Swapping residues in a nanobody against a DUF371 domain-containing protein

Target sequence: MTLEEVVRAQGHENVSGEHASTLEVTSDDFLTPAGDCILAIEADRVPADFDEEFVKACQDANATITATIEADDQNVTVTGTGHPDLSFENDRSHVLRTSDYVDDRTVMVNADAAAGDVDRDLVDALADGSEATLTLSVEHSNE

Starting nanobody (VHH): DVQLQASGGGSVQAGGSLRLSCVASQNISRFPLLGWYRQVPGSQRERVALIVLSIINYAGSVEGRFTISRDNAKNSIYLQMNNLKPEDSAVYYCRASSVKSYWGQGTQVTVSS

Structure prediction before any mutation:
């Protein structure tokens, strides 16, 4: 069974997509050049808004979590895993991590890509201020 | 703790092949993520090929040339590298991760033009 949550957000002229280890979508209404992990701002939903069943499914190291970010005709899919310590209590940001580090913003660990790995066509669309959609999906491995 | 021992690096001419091996001290079937990364001095470590649960992903620069595989019976992860290019020269590191990440010590690959 696949469960999902959809977050709508916007790009910003300072989106650079250069961070080597993380990727972030935030509800903040600003982005400075220092925020090189942030691909979208003004997210309409945050981890604390997610449904209890979705959250519980993510709290498992054997769960597959997929993040799809779309803007214009461009998209990227980032795959990683859940983690028992994912809290989904943060009220500001969604962070994907290529490491196994967990804080209250973290919605995925062991990600196969960070902001710096995202296709430059998508980064350019986000830097033009395009509307963005983040879809997080979770399913448990059937083996 | 899990120990990972990487081997199989060496020097090869462009167009050649190498096979990297990584042997784990524990059963690798317990790790949702298995993979290979590489690092050139002065650069950050970059993803090369990953198995995340059953899904395999390659960096675009190696797709079609490199193949990651695993042998659970031997607690081993492999990277078959074909049609090597000078830009593939790096130290290659294996990784196994679940709630924690474990890294191999690295093996040097040098591709001469």
């Amino acid at each position: 069974m696949t469960l999902e949550e959809v977050v709508r957000a916007q790009g910003h002229e300072n989106v650079s997509g250069e961070h080597a280890s993380t990727l972030e979508v935030t509800s903040d209404d600003f982005l400075t050049p220092a925020g090189d992990c942030i691909l979208a701002i003004e997210a309409d939903r945050v981890p604390a808004d997610f449904d209890e069943e979705f959250v519980k499914a993510c709290q498992d190291a054997n769960a597959t979590i997929t993040a799809t970010i779309e803007a214009d005709d461009q998209n990227v899919t980032v795959t990683g895993t859940g983690h028992p310590d994912l809290s989904f209590e943060n009220d500001r940001s969604h962070v994907l991590r290529t490491s196994d580090y967990v804080d209250d913003r973290t919605v995925m660990v062991n990600a196969d890509a960070a902001a710096g790995d995202v296709d430059r066509d998508l980064v350019d669309a986000l830097a033009d201020g395009s509307e963005a959609t983040l879809t997080l999906s979770v399913e448990h491995s059937n083996e | 703790d899990v120990q990972l021992q990487a081997s199989g690096g060496g020097s090869v001419q462009a167009g050649g092949s190498l096979r990297l091996s990584c042997v784990a001290s524990q059963n690798i079937s317990r790790f949702p993520l298995l993979g290979w990364y590489r690092q050139v001095p002065g650069s950050q470590r970059e993803r090369v090929a990953l198995i995340v649960l059953s899904i395999i992903n390659y960096a675009g620069s190696v797709e079609g040339r490199f193949t990651i595989s695993r042998d659970n019976a031997k607690n081993s992860i492999y990277l078959q590298m074909n049609n090597l290019k000078p830009e593939d020269s790096a130290v290659y590191y294996c990784r196994a991760s679940s709630v924690k990440s474990y890294w191999g010590q690295g093996t040097q690959v040098t591709v001469s033009s």

The site in question took in the target's strand residues Thr64 and Thr77 to Thr81, helical Asp117, and loop residues Ala20, Ala61, Asn62, His83, Pro84, Thr98 to Asp100 and Asn110 to Ala114. Numbering runs sequentially along each chain, with no antibody scheme applied. Every structure here was computed, and every statement about binding comes from a prediction of the interface, not a measurement. Each round's swaps were made on the incumbent, the best design so far. At first that was the starting nanobody, which could not be placed reliably on the target.

Round 1. With N57L in CDR2, the binder was expected to bind less tightly than the start. The swap traded a polar amide for a hydrophobic side chain of similar size. Neither version had a trustworthy pose, so there were no contacts to explain the drop.

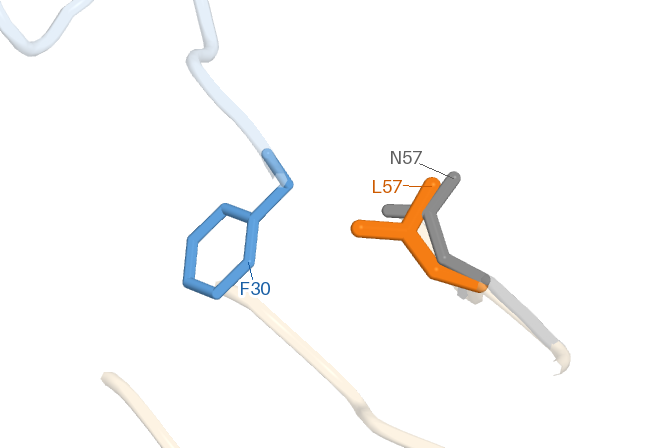
N57L near target Phe30, with the old binder overlaid on the new pose, the old side chain gray, the new one orange and target residues blue. Each close-up shows one of several predicted models, with close polar atoms joined by dashes; the text goes by what most predictions agree on, which may be fewer bonds.

Round 2. L53S+S101N came out behind the incumbent in the prediction. It put a small hydroxyl in place of a CDR2 leucine and an amide in place of a CDR3 serine. The binder still had no clear placement, and the two effects could not be separated.

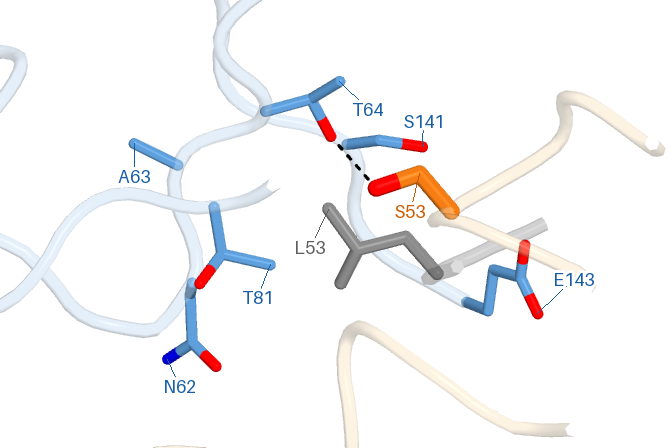
L53S with target Asn62, Ala63, Thr64 and Thr81.

Round 3. For K100Y+S101D, the computed binding verdict was unfavorable. CDR3 lost a positive charge and gained an aromatic ring and an acid. With the docking uncertain before and after, the structures offered no explanation, and the start remained the incumbent.

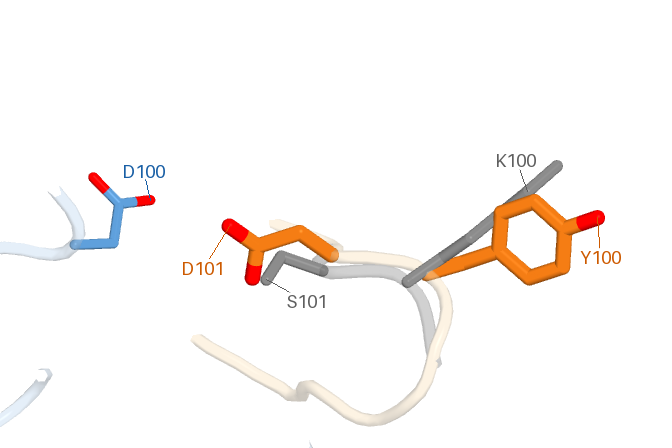
K100Y+S101D near target Asp100, with the old binder overlaid on the new pose.

Round 4. The V99E mutant was predicted to bind far more avidly than the incumbent, and replaced it. A well-defined pose now appeared, with Glu99 in CDR3 lying against target His83 and Pro84 and hydrogen bonding to His83 through its own backbone. A long, polar side chain may suit this loop better than a branched valine, though no salt bridge was seen that would credit the charge itself.

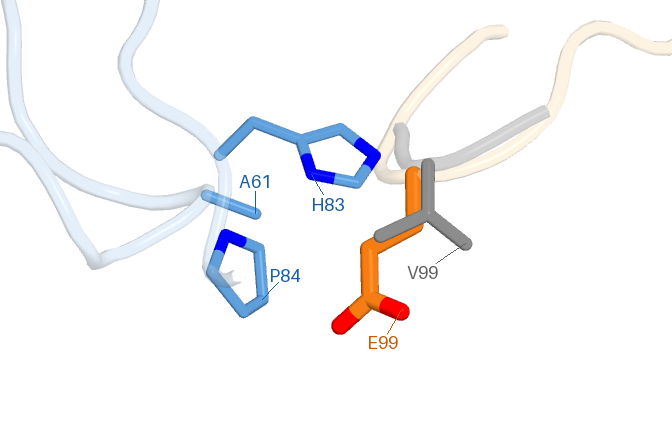
V99E with target Ala61, His83 and Pro84.

Round 5. The predicted affinity with P32R+N57D trailed the incumbent's by a wide margin, and the pose was no longer reliable. Pro32 in CDR1 had rested on target Thr81, while Asn57 had touched and hydrogen bonded to target Asp112. An aspartate there would probably repel Asp112, but the long arginine might also have crowded Thr81, so neither swap could be singled out.

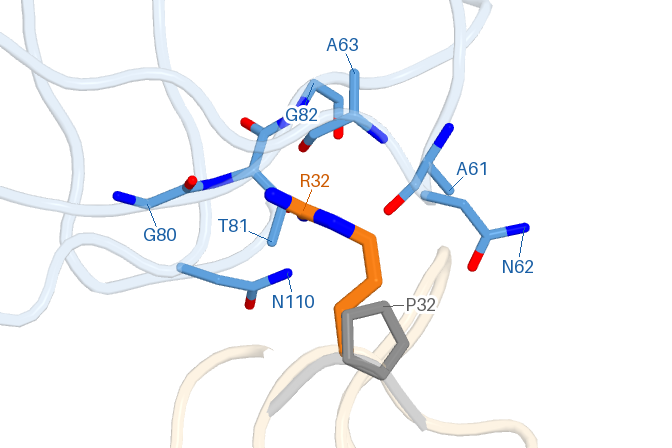
P32R overlaid on the earlier pose, with target Asn62, Gly80, Thr81 and Asn110.

Round 6. With L50W+S101Y, the binder was expected to bind much less tightly, and it lost its clear placement. Leu50 in CDR2 had sat against target Asp112, and the backbone of binder Ser101 had hydrogen bonded to target Asp100. Both swaps introduced large aromatic rings, and either might have been too bulky to preserve those close approaches.

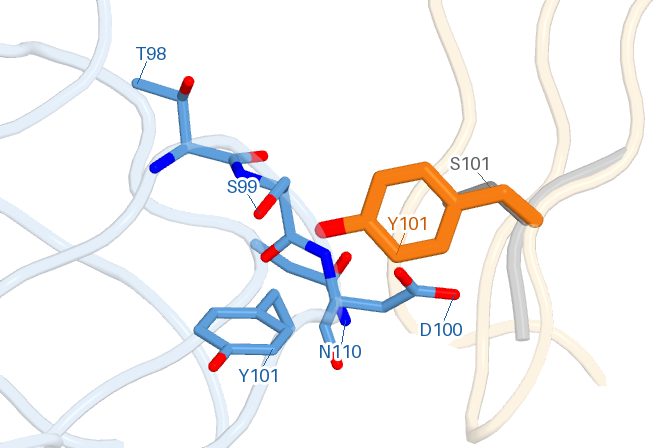
S101Y overlaid on the earlier pose, with target Thr98, Ser99, Asp100 and Tyr101.

Round 7. S98A+S101Y finished far behind the incumbent in the modelling, again without a dependable pose. The backbones of these CDR3 serines had hydrogen bonded to the target, Ser98 to Asn110 and Ser101 to Asp100. Sharing S101Y with round 6 made the tyrosine a reasonable suspect, but it was never tried alone.

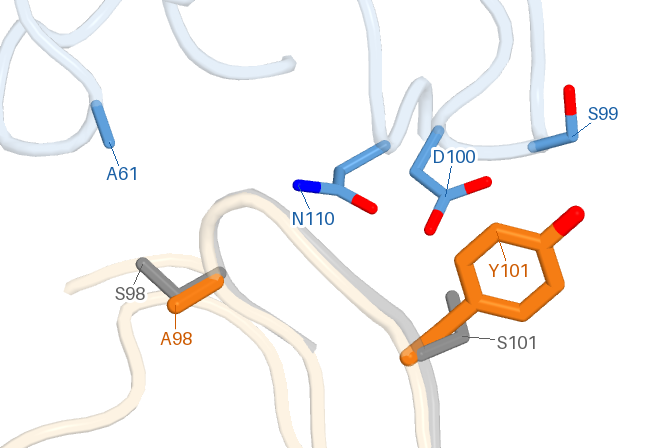
S98A+S101Y overlaid on the earlier pose, with target Ala61, Ser99, Asp100 and Asn110.

Round 8. For N57R, the predicted binding verdict was favorable, and the swap joined V99E in the incumbent. Asn57 had hydrogen bonded to target Asp112. Arg57 stayed against that residue, formed a salt bridge with it and also reached the backbone of target Thr77 with a hydrogen bond. Nearby, binder Ile55 gained contact with target Thr79. Arginine's length and positive charge seemed a natural match for an acid beside an accessible strand backbone.

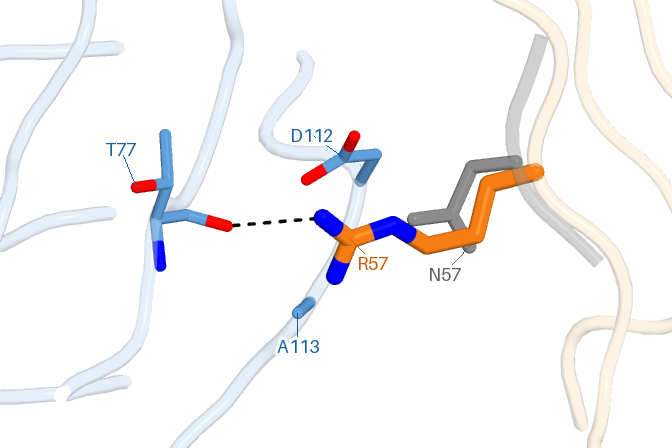
N57R with target Thr77, Asp112 and Ala113.

Round 9. The P32G mutant was predicted to bind about as well as the incumbent, and was not kept. Where Pro32 had leaned on target Thr81, glycine only grazed it, but binder Leu53 picked up a contact with the same threonine. That may have compensated, and it suggested the proline ring was dispensable.

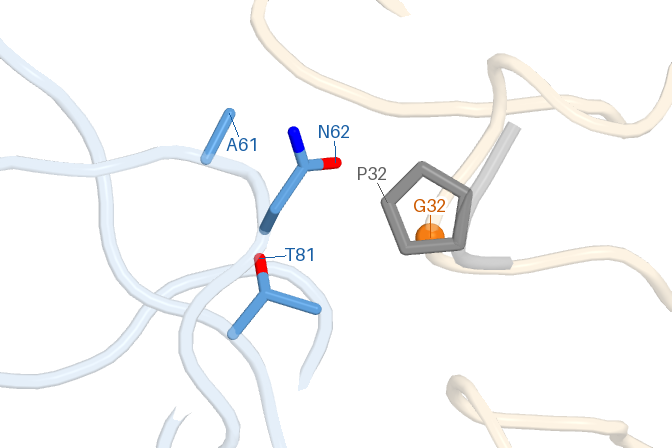
P32G with target Ala61, Asn62 and Thr81.

Round 10. The modelled affinity with L33K fell far short of the incumbent's. Leu33 in CDR1 had packed against target Asn110, and the lysine variant could not be docked with any certainty. Asn110 was also a hydrogen-bond partner for CDR3, so a likely reading is that leucine sheltered a spot where a charged amine was costly to bury.

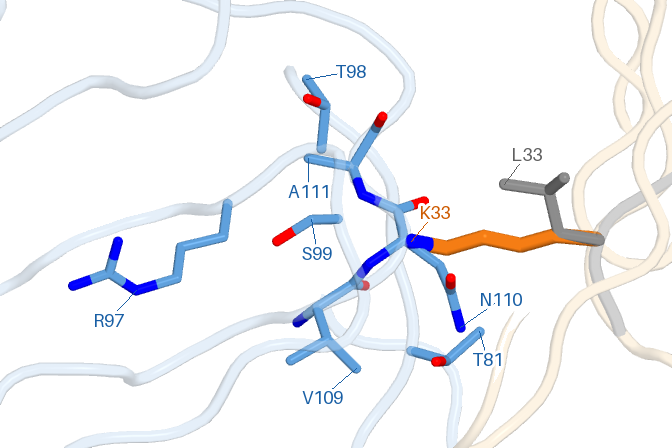
L33K overlaid on the earlier pose, with target Thr81, Arg97, Val109 and Asn110.

Round 11. With L53I+S98G, the binder was expected to bind more tightly, and both swaps were carried forward. Leu53 had touched target Thr64, whereas Ile53 lay against target Asn62 and Thr81. Gly98 kept the backbone hydrogen bond that binder Ser98 had made to target Asn110, so that bond needed no side chain. The gain could have come from the new CDR2 packing, from glycine's freedom to bend in CDR3, or from both.

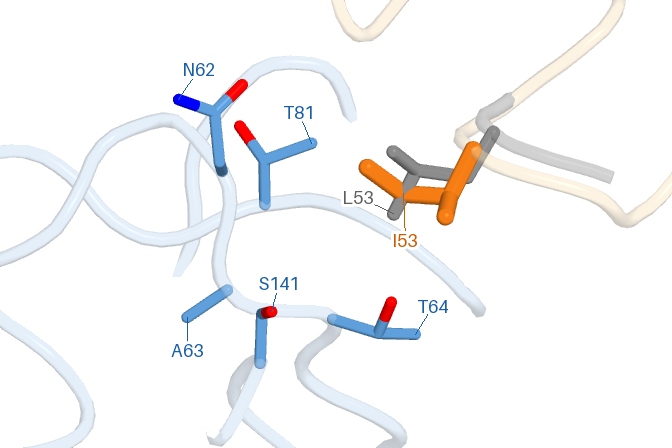
L53I with target Asn62, Ala63, Thr64 and Thr81.

Round 12. G98L came out far behind the incumbent in the prediction. The leucine found a contact with target Ala61, but the backbone hydrogen bond to target Asn110 disappeared. Making room for the side chain probably shifted the CDR3 main chain, and the added hydrophobic contact did not make up for it.

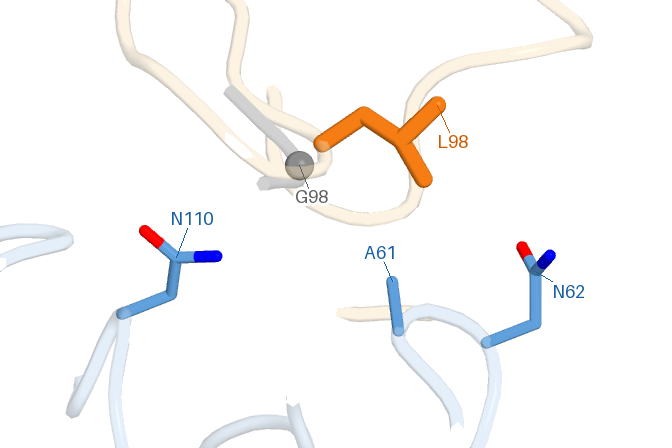
G98L with target Ala61, Asn62 and Asn110.

Round 13. For G98W, the computed binding verdict was strongly unfavorable. Tryptophan lay against target Ala61 and even hydrogen bonded to target Asn62, yet it too gave up the backbone bond to target Asn110. Serine and glycine had kept that bond and both larger residues lost it, which suggested that staying small mattered more here than collecting contacts.

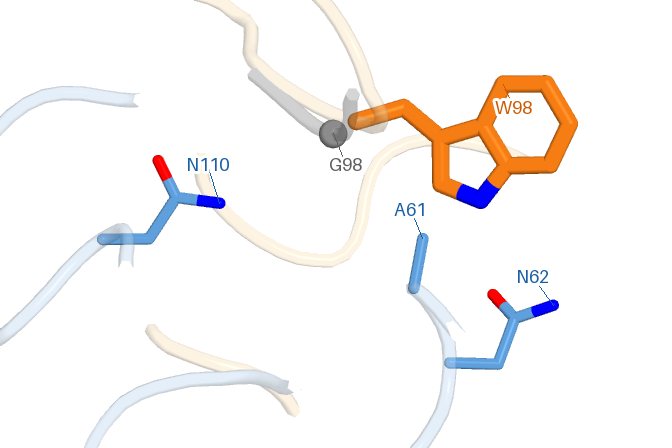
G98W with target Ala61, Asn62 and Asn110.

Round 14. The V52Y+I53S mutant was predicted to bind far less avidly than the incumbent, and had no credible pose. In CDR2, Val52 had sat on target Thr79 and Gly80, and Ile53 on target Asn62 and Thr81. Glycine lets a partner come very close to a strand, so a tyrosine may not have fit there. Serine also removed the isoleucine's nonpolar surface, leaving the cause unresolved.

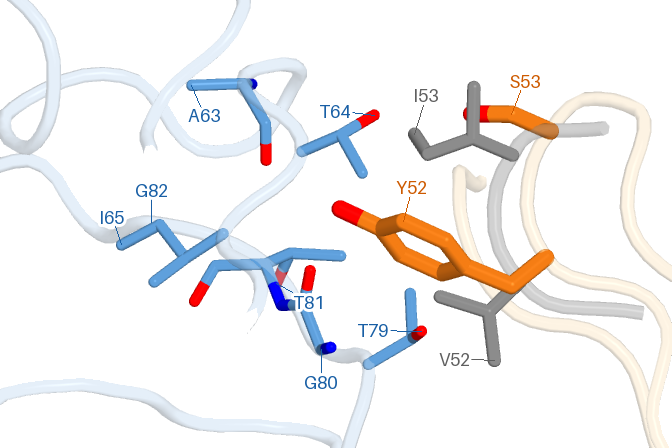
V52Y+I53S overlaid on the earlier pose, with target Thr64, Thr79, Gly80 and Thr81.

Round 15. The predicted affinity with R57N roughly equalled the incumbent's, and arginine stayed. Reverting gave up the salt bridge to target Asp112 and the bond to the target's Thr77 backbone, and framework Arg47 lost its hydrogen bond to the backbone of target Ala20. Asn57 still touched and hydrogen bonded to Asp112, which apparently sufficed. The contacts did not explain why arginine's advantage in round 8 had faded in this background.

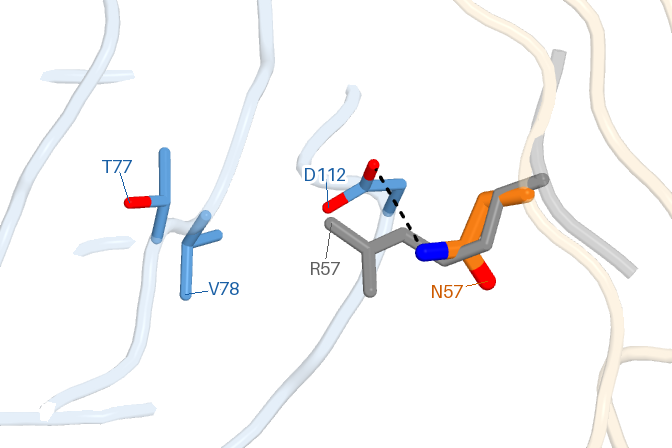
R57N with target Thr77, Val78 and Asp112.

Round 16. With I53A+I55S, the binder was expected to bind more tightly, and this became the incumbent. Ala53 touched target Thr64 instead of Asn62 and Thr81, and Ser55 kept the contact Ile55 had with target Thr79. Binder Arg57 gained contact with target Ala113, while Glu99 stopped packing against target His83 but held its backbone hydrogen bond. Smaller side chains may have let CDR2 settle more comfortably on the threonine-rich strands, though neither swap was isolated.

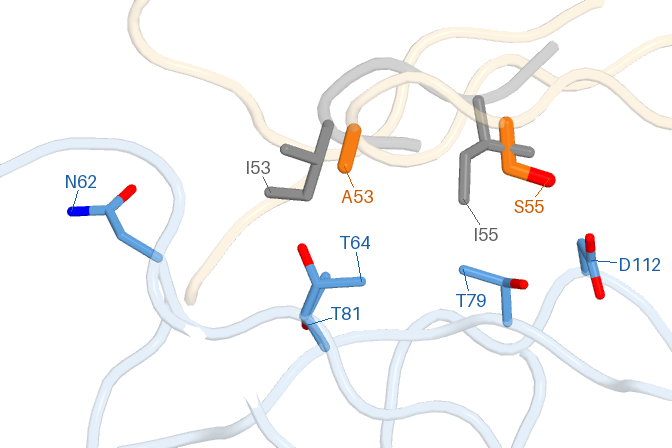
I53A+I55S with target Asn62, Thr64, Thr79, Thr81 and Asp112.

Round 17. S55G landed far behind the incumbent in the modelling. Serine, like isoleucine before it, had rested on target Thr79, but with glycine the binder's placement became doubtful. The position seemed to need some side chain, either to touch that threonine or to keep CDR2 from becoming too flexible.

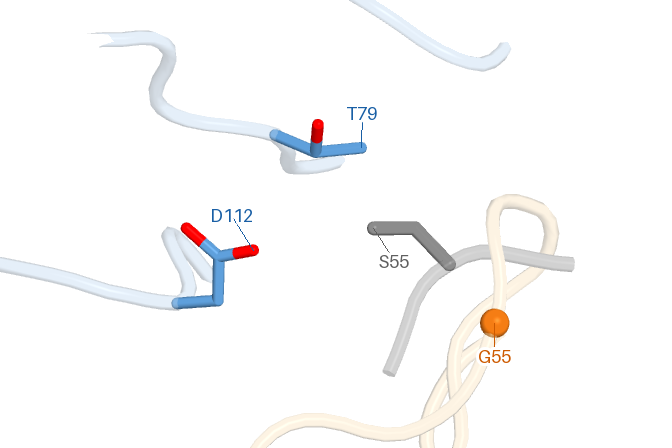
S55G with target Thr79 and Asp112.

Round 18. For S97I, the predicted binding verdict was strongly unfavorable, and no reliable pose remained. Ser97 in CDR3 had hydrogen bonded to target Asn110. Isoleucine has no hydroxyl to offer, and its branched bulk probably also crowded the neighboring bonds to that asparagine.

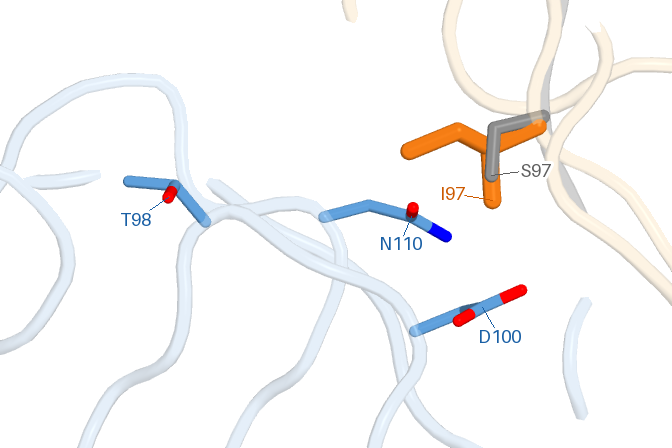
S97I overlaid on the earlier pose, with target Thr98, Asp100 and Asn110.

The best design overall was the one from round 16, which differed from the start by L53A+I55S+N57R+S98G+V99E. It had a confidently modelled interface and was predicted to bind far better than the starting nanobody.

Final sequence: DVQLQASGGGSVQAGGSLRLSCVASQNISRFPLLGWYRQVPGSQRERVALIVASSIRYAGSVEGRFTISRDNAKNSIYLQMNNLKPEDSAVYYCRASGEKSYWGQGTQVTVSS

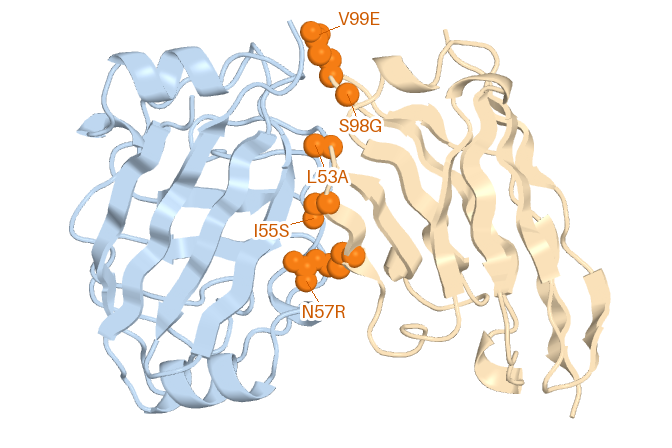
The whole final complex, with the target pale blue, the binder pale orange and the side chains that differ from the start as orange spheres.

So what does this target want? The predictions favored, above all, a CDR3 fitted closely around target Asn110, which hydrogen bonded to binder Arg95, Ser97 and the Gly98 backbone and was covered by Leu33. That argues for a small polar residue at binder position 97, a very small one at 98 and a nonpolar one at 33. Glutamate at binder position 99, beside target His83 and Pro84, was the swap that first brought a defined pose. CDR3 was further held by bonds from Arg95 to the target's Thr98 backbone and from the Ser101 backbone to target Asp100.

Along the target's Thr64 and Thr79 to Thr81, the predictions favored a compact CDR2, with Val52, Ala53 and Ser55, while Pro32 in CDR1 could give way to glycine. Target Asp112 was met by binder Leu50 and a hydrogen-bond donor at 57, either arginine or asparagine. Framework Arg47 added a salt bridge to target Asp117, although it was never varied.

The clearest things to avoid, going by the predictions, were lysine at binder position 33, glycine at 55, isoleucine at 97 and bulky residues at 98. Arginine at 32, aspartate at 57, serine at 53 and aromatics at 50, 52 or 101 also appeared in poorer designs, but only in pairs, so the case against each was weaker.